The binder covers a patch of bacterial spermidine N(1)-acetyltransferase where a helix runs beside a β-strand. The helix presents charged side chains around an exposed leucine, while the strand offers backbone groups for hydrogen bonding and leads toward an isoleucine and a nearby tyrosine. Against this surface the binder, a 94-residue miniprotein, lays the face of a β-sheet.

Target sequence: MKTPFIIGEKIYFRAVEMDDANLLLRCNNQPEVRETFFIAFPSNINRQELDIKNLYDRQDYIPFIICEKETDRAVGITAFHRVDLVSRAAVFSIRIADPADWGKGFGGEATRMMLKYGFDQLNLNRIQLVVSTENERGHRAYLKSGFVQEGIMRQAMYHHDRYSDFYLMSILREEYYKHGGLK

Starting binder: MLLESRDIEFYDDDGVEVDALMQVSAFPLSDDRLRVVYVAVGYADDGFSKPARTSIVEIPREELDAVLARYRREFREFAEEFIRGYREWKRRRR

Co-folded model of the target and the binder:
């Protein structure tokens, strides 16, 4: 394992390094991943490298590379965005770069690890996300992870010559601990 | 606040996880009114799915138990339809 920050059963988290630039480029440019996060603008390796150089200067963004323990292979990225330690809130994201790695339990485990980190170590009260109503796999995965659907954000993104809706989902600290931390 | 979650999960003969899941949550609008959100999903790891069913209603707090009972019945029907559809879909792929 390469300098792990958080260790799970199948995966571990580590800091983003320059060698991850190609993974991040794949995450941002792959059509299935772009559909999930509605990434409309392309990126290149130079932009990713610059972003990595400045990454840890931000105090409101906490990313991790998701690595498979058995192979040390980097499979994706997860992060808290818009971290607000006064309100104790953050926005959660996760991206598994290659569709061939979907369905192996990496996304679910990574989500559980981030919830534990956010509530146990960052003392967050609220972790939230949005997911396209067209992303059935992601929607189900978040429901199984304990996220609560708050509503539908109507016409939240313009994409493929039409608007699409997002589910707004969240989990509160009280809910997380009531369910035993979703081991 | 999450009020209830139900999960009907099994593995088929090929080891594929098949899952029907319900979540019902309530959000206070006032001392005596609630916004209730119901969601049901059906998904199998080999890609078969049933479109999610979502309902958002505003109710008096005293109606909550009746609404929960209605959603439990609705979910049972949803899950039965999903599982039947999965088995037919799987059979046609043989």
């Amino acid at each position: 394992m390469k300098t792990p920050f958080i260790i799970g059963e199948k995966i571990y988290f580590r800091a983003v390094e320059m060698d991850d630039a190609n993974l991040l480029l794949r995450c941002n440019n792959q059509p299935e991943v772009r559909e999930t996060f509605f990434i409309a603008f392309p990126s290149n390796i130079n932009r990713q490298e610059l972003d990595i150089k400045n990454l840890y200067d931000r105090q409101d963004y906490i990313p991790f590379i998701i690595c498979e323990k058995e192979t040390d292979r980097a499979v994706g990225i997860t992060a808290f965005h818009r971290v607000d330690l006064v309100s104790r809130a953050a926005v959660f994201s996760i991206r598994i770069a290659d569709p061939a790695d979907w369905g192996k339990g990496f996304g679910g485990e990574a989500t559980r690890m981030m919830l534990k980190y956010g509530f146990d170590q960052l003392n967050l009260n609220r972790i939230q996300l949005v997911v396209s109503t067209e992303n059935e796999r992601g929607h189900r995965a978040y429901l199984k992870s304990g996220f609560v659907q708050e509503g539908i954000m109507r016409q939240a993104m313009y994409h493929h010559d039409r608007y699409s809706d997002f589910y707004l989902m969240s989990i509160l600290r009280e809910e997380y601990y009531k369910h035993g931390g979703l081991k | 606040m999450l009020l209830e979650s139900r999960d009907i999960e099994f593995y088929d003969d090929d080891g594929v996880e098949v899952d029907a899941l319900m979540q019902v949550s309530a959000f206070p609008l006032s001392d005596d009114r609630l916004r209730v959100v119901y969601v049901a999903v059906g998904y199998a790891d080999d890609g078969f799915s049933k479109p999610a069913r979502t309902s958002i209603v505003e109710i008096p707090r005293e109606e909550l138990d009746a609404v929960l009972a209605r959603y439990r019945r609705e979910f049972r029907e949803f899950a039965e339809e999903f599982i039947r559809g999965y088995r037919e879909w799987k059979r046609r792929r043989r």

All structures and effects described here are computed, and none has been confirmed by experiment. Each round makes one or two changes to the incumbent, the best design so far, and is judged against it.

Round 1 combines S5F and T54V. Ser5, on the binder's first strand, has no stable contact with the target, and Thr54, on its fifth, only grazes the target's Gln149, Ile152 and Tyr167. The pair is predicted to strengthen binding greatly, and both changes enter the incumbent. Val54 settles against Ile152 and Tyr167, while Phe5 brushes the target's Leu143, Lys144 and Leu182. Valine keeps threonine's shape but swaps its hydroxyl for a methyl, which plausibly suits these hydrophobic neighbors. Either change could supply the gain.

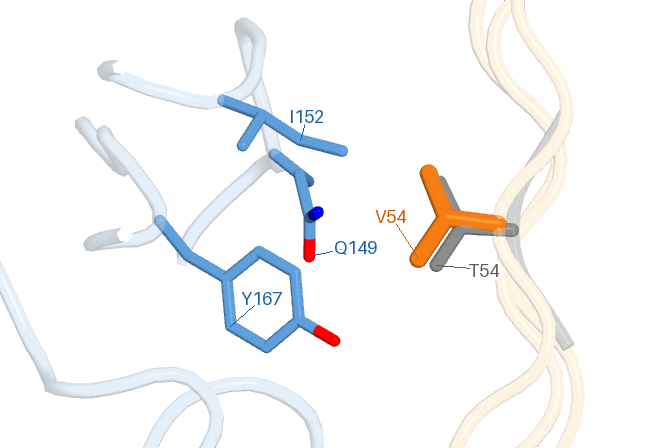
T54V near the target's Gln149, Ile152 and Tyr167, with the old side chain in gray, the new one in orange and target residues in blue. In every panel, a dashed line is a polar contact in that particular model; the text follows the consensus of the predictions, so the two can differ.

Round 2 tries E9D and Q23D. The binder's Glu9 forms a salt bridge with the target's Lys144. Its Gln23, on the second strand, rests against the target's Leu143 and Val148 and hydrogen-bonds to the backbone of Phe147 and Gln149. Predicted affinity is lower, so the incumbent stands. Asp9 keeps the salt bridge, but Asp23 retains only the Leu143 contact. Suspicion therefore falls on position 23: aspartate is shorter than glutamine and cannot donate a hydrogen bond.

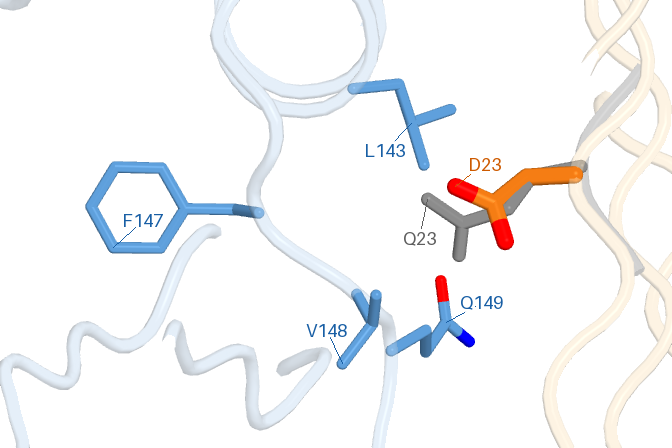
Q23D beside the target's Leu143, Phe147, Val148 and Gln149.

Round 3 makes A52R in a binder loop, where alanine lightly touches the target's His139 and Tyr167. This design is predicted to bind more weakly and is set aside. Arg52 hydrogen-bonds to His139 and the Thr133 backbone and lies against Glu136 and Tyr167, while the binder's Val41 loses contact with the target's Leu143. The new bonds may not repay the cost of confining a long, charged side chain and disturbing nearby packing.

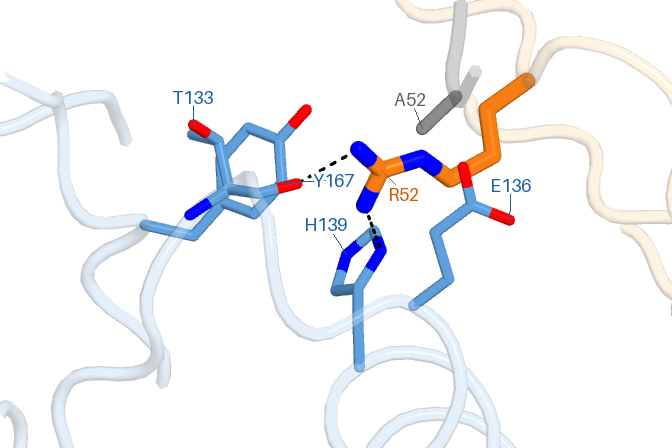
A52R among the target's Thr133, Glu136, His139 and Tyr167.

Round 4 pairs L3F with P51A. Leu3, on the binder's first strand, makes no lasting target contact, and Pro51, in a loop, skims the target's Glu136. Predicted affinity is essentially unchanged, and neither change is kept. Phe3 finds no steady partner and Ala51 stays as marginal as the proline, suggesting that both positions lie at or beyond the rim of the interface.

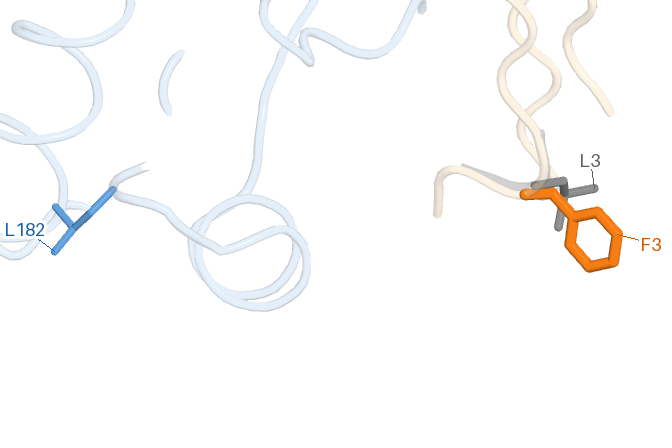
L3F, shown with the target's Leu182.

In round 5 the change is S25D, at a second-strand serine that just reaches the target's Val148. It is computed to be unfavorable and is dropped. Asp25 presses closer to Val148, but the binder's Glu17 loses a salt bridge to the target's Arg140, and its Phe27 loses contact with Glu150. A carboxylate is probably a poor fit beside a valine, which offers nothing to replace the water it sheds.

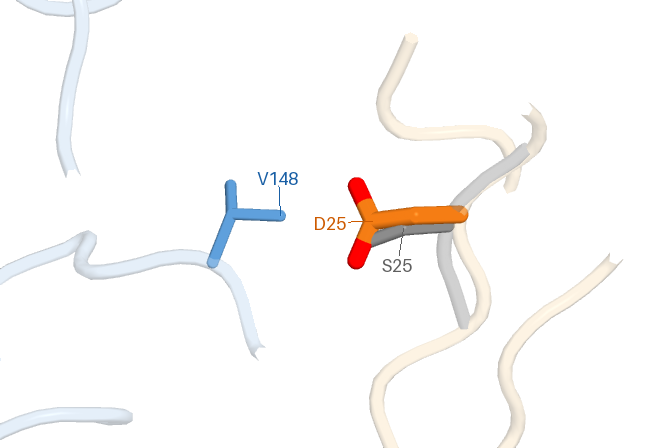
S25D next to the target's Val148.

Round 6 brings F5M and D19S. The binder's Phe5 lightly contacts Leu143, Lys144 and Leu182, while Asp19, on the second strand, lies against the target's Arg140 and Lys144 and forms salt bridges with both. Together the changes are predicted to weaken binding sharply, and the incumbent remains. Met5 grazes only Leu143. Ser19 still touches and hydrogen-bonds to Arg140, but the salt bridges vanish, as does a hydrogen bond from the binder's Ser49 to the target's Glu136. Removing a negative charge between two positive ones is the likelier cause, though losing the ring may contribute.

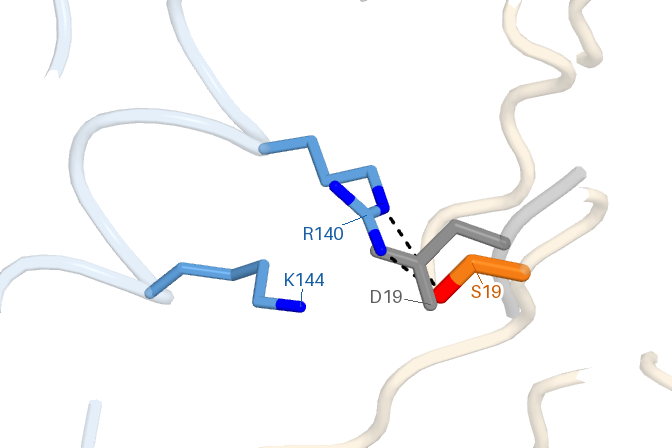
D19S facing the target's Arg140 and Lys144.

Round 7 tests V41L on the binder's third strand, where valine sits against Arg140 and Leu143 of the target helix. The variant is predicted to bind more tightly and becomes the incumbent. Leu41 keeps both contacts and adds His139, and the binder's Phe5 now rests more firmly on Leu143. The extra carbon seems to fill space along the helix without introducing a polar group. Because it comes alone, this change can take the credit.

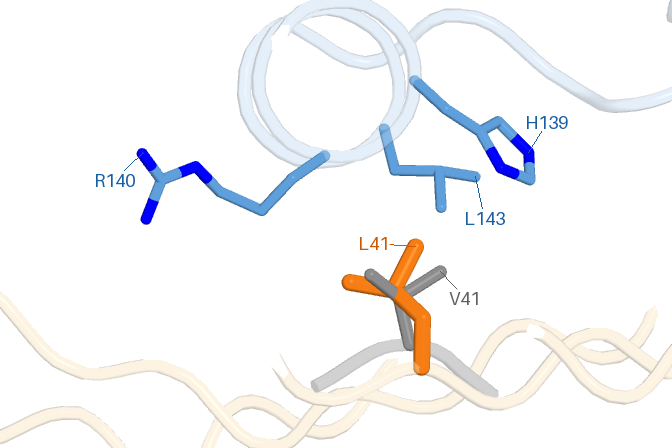
V41L against the target's His139, Arg140 and Leu143.

Round 8 combines Q23F and Y43F. The binder's Gln23 still bonds to the backbone of Phe147 and Gln149. Its Tyr43, on the third strand, covers the target's Glu136, Arg137 and Arg140 and hydrogen-bonds to Arg137. Predicted affinity is far lower, and both changes are discarded. Phe23 touches only Leu143, and Phe43 only Arg140. The binder's Asp7 and Glu9 also lose their salt bridges to Lys144, and Phe5 loses its packing against Leu143. Such scattered losses suggest that the sheet has shifted, perhaps because a ring cannot replace glutamine's backbone bonds, but the blame cannot be divided.

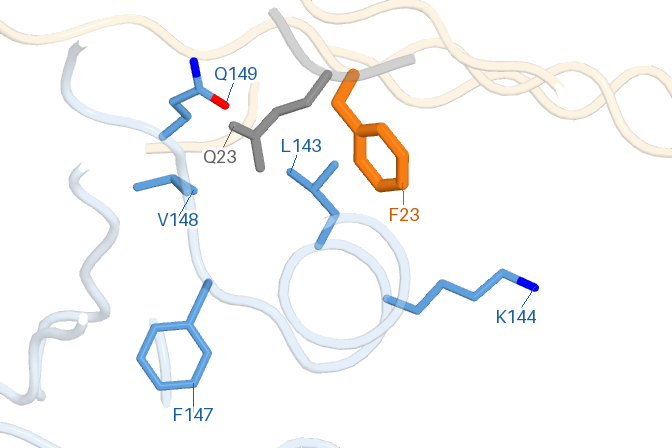
Q23F with the target's Leu143, Lys144, Phe147, Val148 and Gln149.

Round 9 makes Q23Y and R35Y. Gln23 has the same contacts as before, and Arg35, on the binder's third strand, hydrogen-bonds to the backbone of the target's Glu150. The combination is computed to be strongly unfavorable and is not kept. Tyr35 preserves the Glu150 bond. Tyr23 keeps Leu143, Val148 and the Phe147 bond but loses the bond to Gln149. Other contacts rearrange: the binder's Glu9 gains a salt bridge to Arg140, for example, while Glu17 loses one to Lys144. Aspartate, phenylalanine and tyrosine at position 23 all forfeit the Gln149 bond, which suggests that it matters, although each came with a second change.

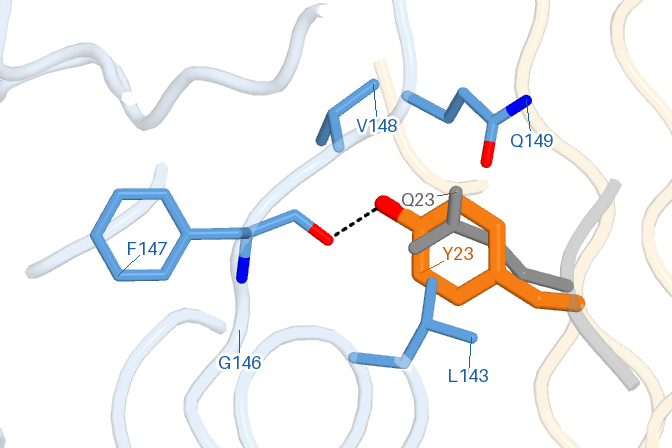
Q23Y with the target's Leu143, Gly146, Phe147, Val148 and Gln149.

Round 10 tries F27V, at a second-strand phenylalanine that leans on the target's Glu150. The design is predicted to bind about as well as the incumbent, which stays. Val27 has no persistent target contact, so the ring's contact with the glutamate apparently contributes little.

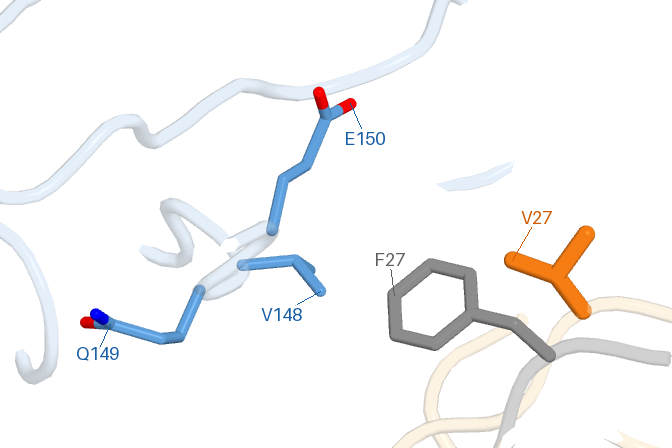
F27V near the target's Val148, Gln149 and Glu150.

Round 11 joins S25A and Y43L. The binder's Ser25 grazes Val148, and its Tyr43 spans Glu136, Arg137 and Arg140, with a hydrogen bond to Arg137. Predicted affinity is higher, and both changes are carried forward. Ala25 still only grazes Val148. Leu43 contacts the same residues as the tyrosine without the hydrogen bond, and the binder's Asp45 now nestles against Arg137. Leucine may fit the nonpolar stems of these charged side chains well, and alanine may suit a valine neighbor better than serine or aspartate does. Their separate contributions are unknown.

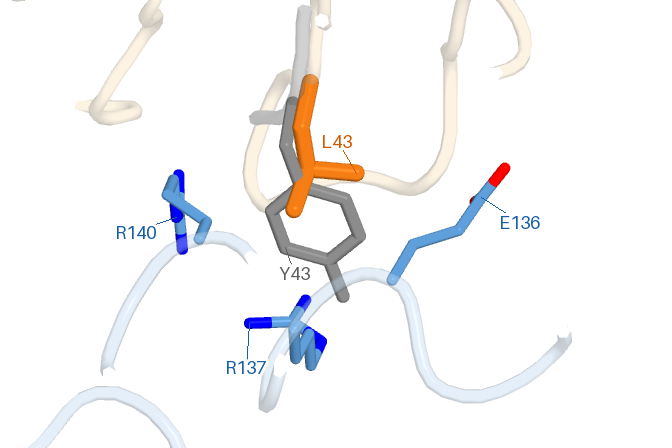
Y43L against the target's Glu136, Arg137 and Arg140.

Round 12 introduces V39P in the binder's third strand, where valine contacts the target's Gln149. This is predicted to weaken binding severely, and the valine stays. No reliable bound arrangement emerges, so the new contacts cannot be read. Proline lacks a backbone NH and restricts the chain's angles, so it probably distorts the sheet that carries the interface.

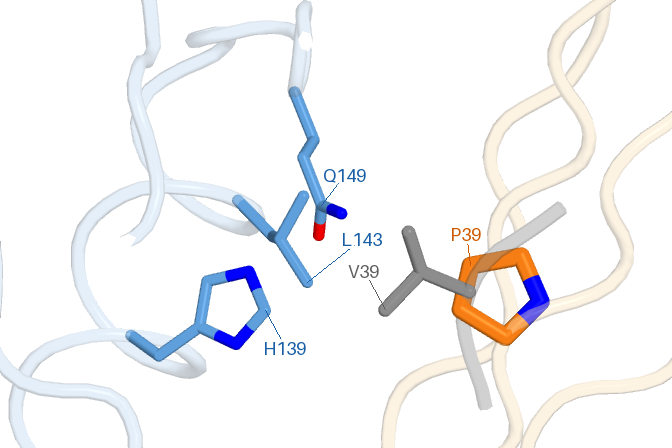
V39P, shown with the target's His139, Leu143 and Gln149.

Round 13 makes V54L, where the binder's valine rests on Ile152 and Tyr167. The change is computed to be roughly neutral and is not adopted. Leu54 keeps Ile152 but exchanges Tyr167 for Gln149, and the binder's Val39 picks up Leu143. The gains and the loss appear to cancel, so extra length brings no evident benefit here.

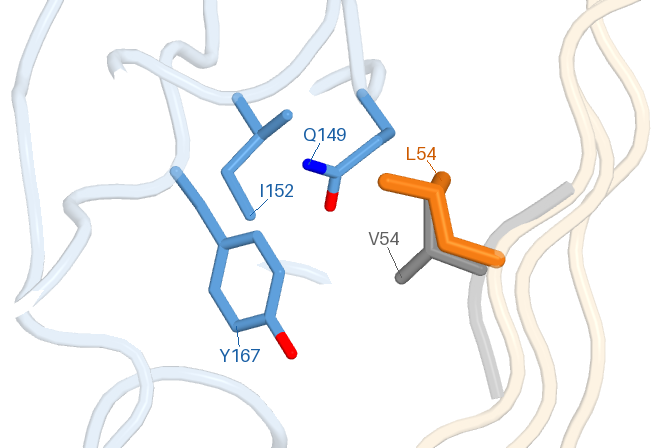
V54L among the target's Gln149, Ile152 and Tyr167.

Round 14 tests D45H in a binder loop. Asp45 forms salt bridges with the target's Arg137 and Arg140, and also holds Arg137 through packing and a backbone hydrogen bond. The variant is predicted to bind more weakly, leaving the incumbent in place. His45 keeps the backbone bond and hydrogen-bonds to Arg137, but the salt bridges are gone. The binder's Glu17 regains its bridge to Arg140, while Asp19 loses packing against that arginine and Leu43 against Glu136. A largely neutral histidine seems unable to replace a negative charge beside two arginines.

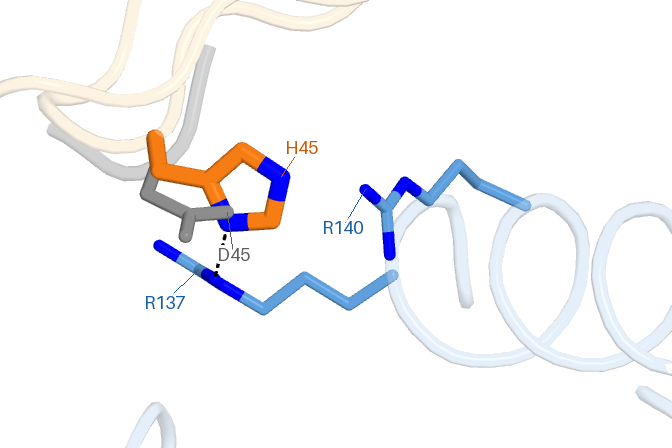
D45H beside the target's Arg137 and Arg140.

Round 15 combines E17D and D45P. Glu17, on the binder's second strand, forms a salt bridge with Lys144, and Asp45 engages Arg137 and Arg140 as before. Predicted affinity is lower, and neither change is retained. The shorter Asp17 has no steady partner, and Pro45 only brushes Arg137. The binder's Glu9 also loses its bridge to Lys144, and Asp19 its packing against Arg140. Both changes remove charge pairing, which probably explains the decline and agrees with the histidine result at position 45.

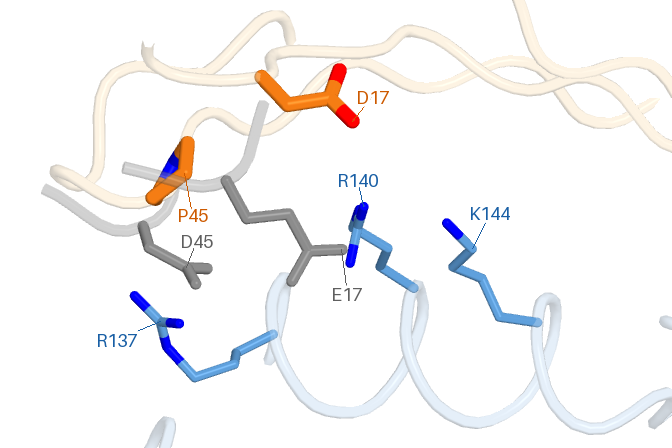
D45P and E17D with the target's Arg137, Arg140 and Lys144.

The best design overall is the incumbent from round 11, carrying S5F, S25A, V41L, Y43L and T54V. It is predicted to bind far more tightly than the starting design, with a confidently modelled interface.

Final binder: MLLEFRDIEFYDDDGVEVDALMQVAAFPLSDDRLRVVYVALGLADDGFSKPARVSIVEIPREELDAVLARYRREFREFAEEFIRGYREWKRRRR

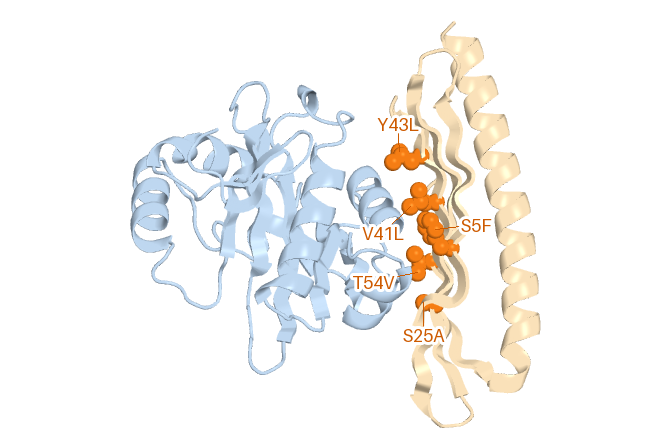
The final complex, with the target in pale blue, the binder in pale orange and side chains that differ from the start as orange spheres.

For this target, the predictions favor acidic side chains facing the positive residues of the helix. The binder's Asp45 pairs with Arg137 and Arg140, Asp19 bridges Arg140 and Lys144, and Asp7, Glu9 and Glu17 gather around Lys144. They also favor keeping glutamine at binder position 23, where it bonds to the target's backbone at Phe147 and Gln149.

Around these polar anchors, hydrophobic side chains of fitting size are preferred. Leucine at binder position 41, against His139 and Arg140, has the clearest support. Leucine at 43, phenylalanine at 5 beside Leu143, alanine at 25 beside Val148 and valine at 54 against Ile152 and Tyr167 all arrived in favorable pairs, and leucine serves about as well at 54. Binder positions 3, 27 and 51 appear tolerant of the changes tried.

The predictions argue against removing the charge at binder positions 19 or 45, replacing Gln23 with an acid or a ring, placing aspartate at 25 or arginine at 52, and putting proline into the strand at 39.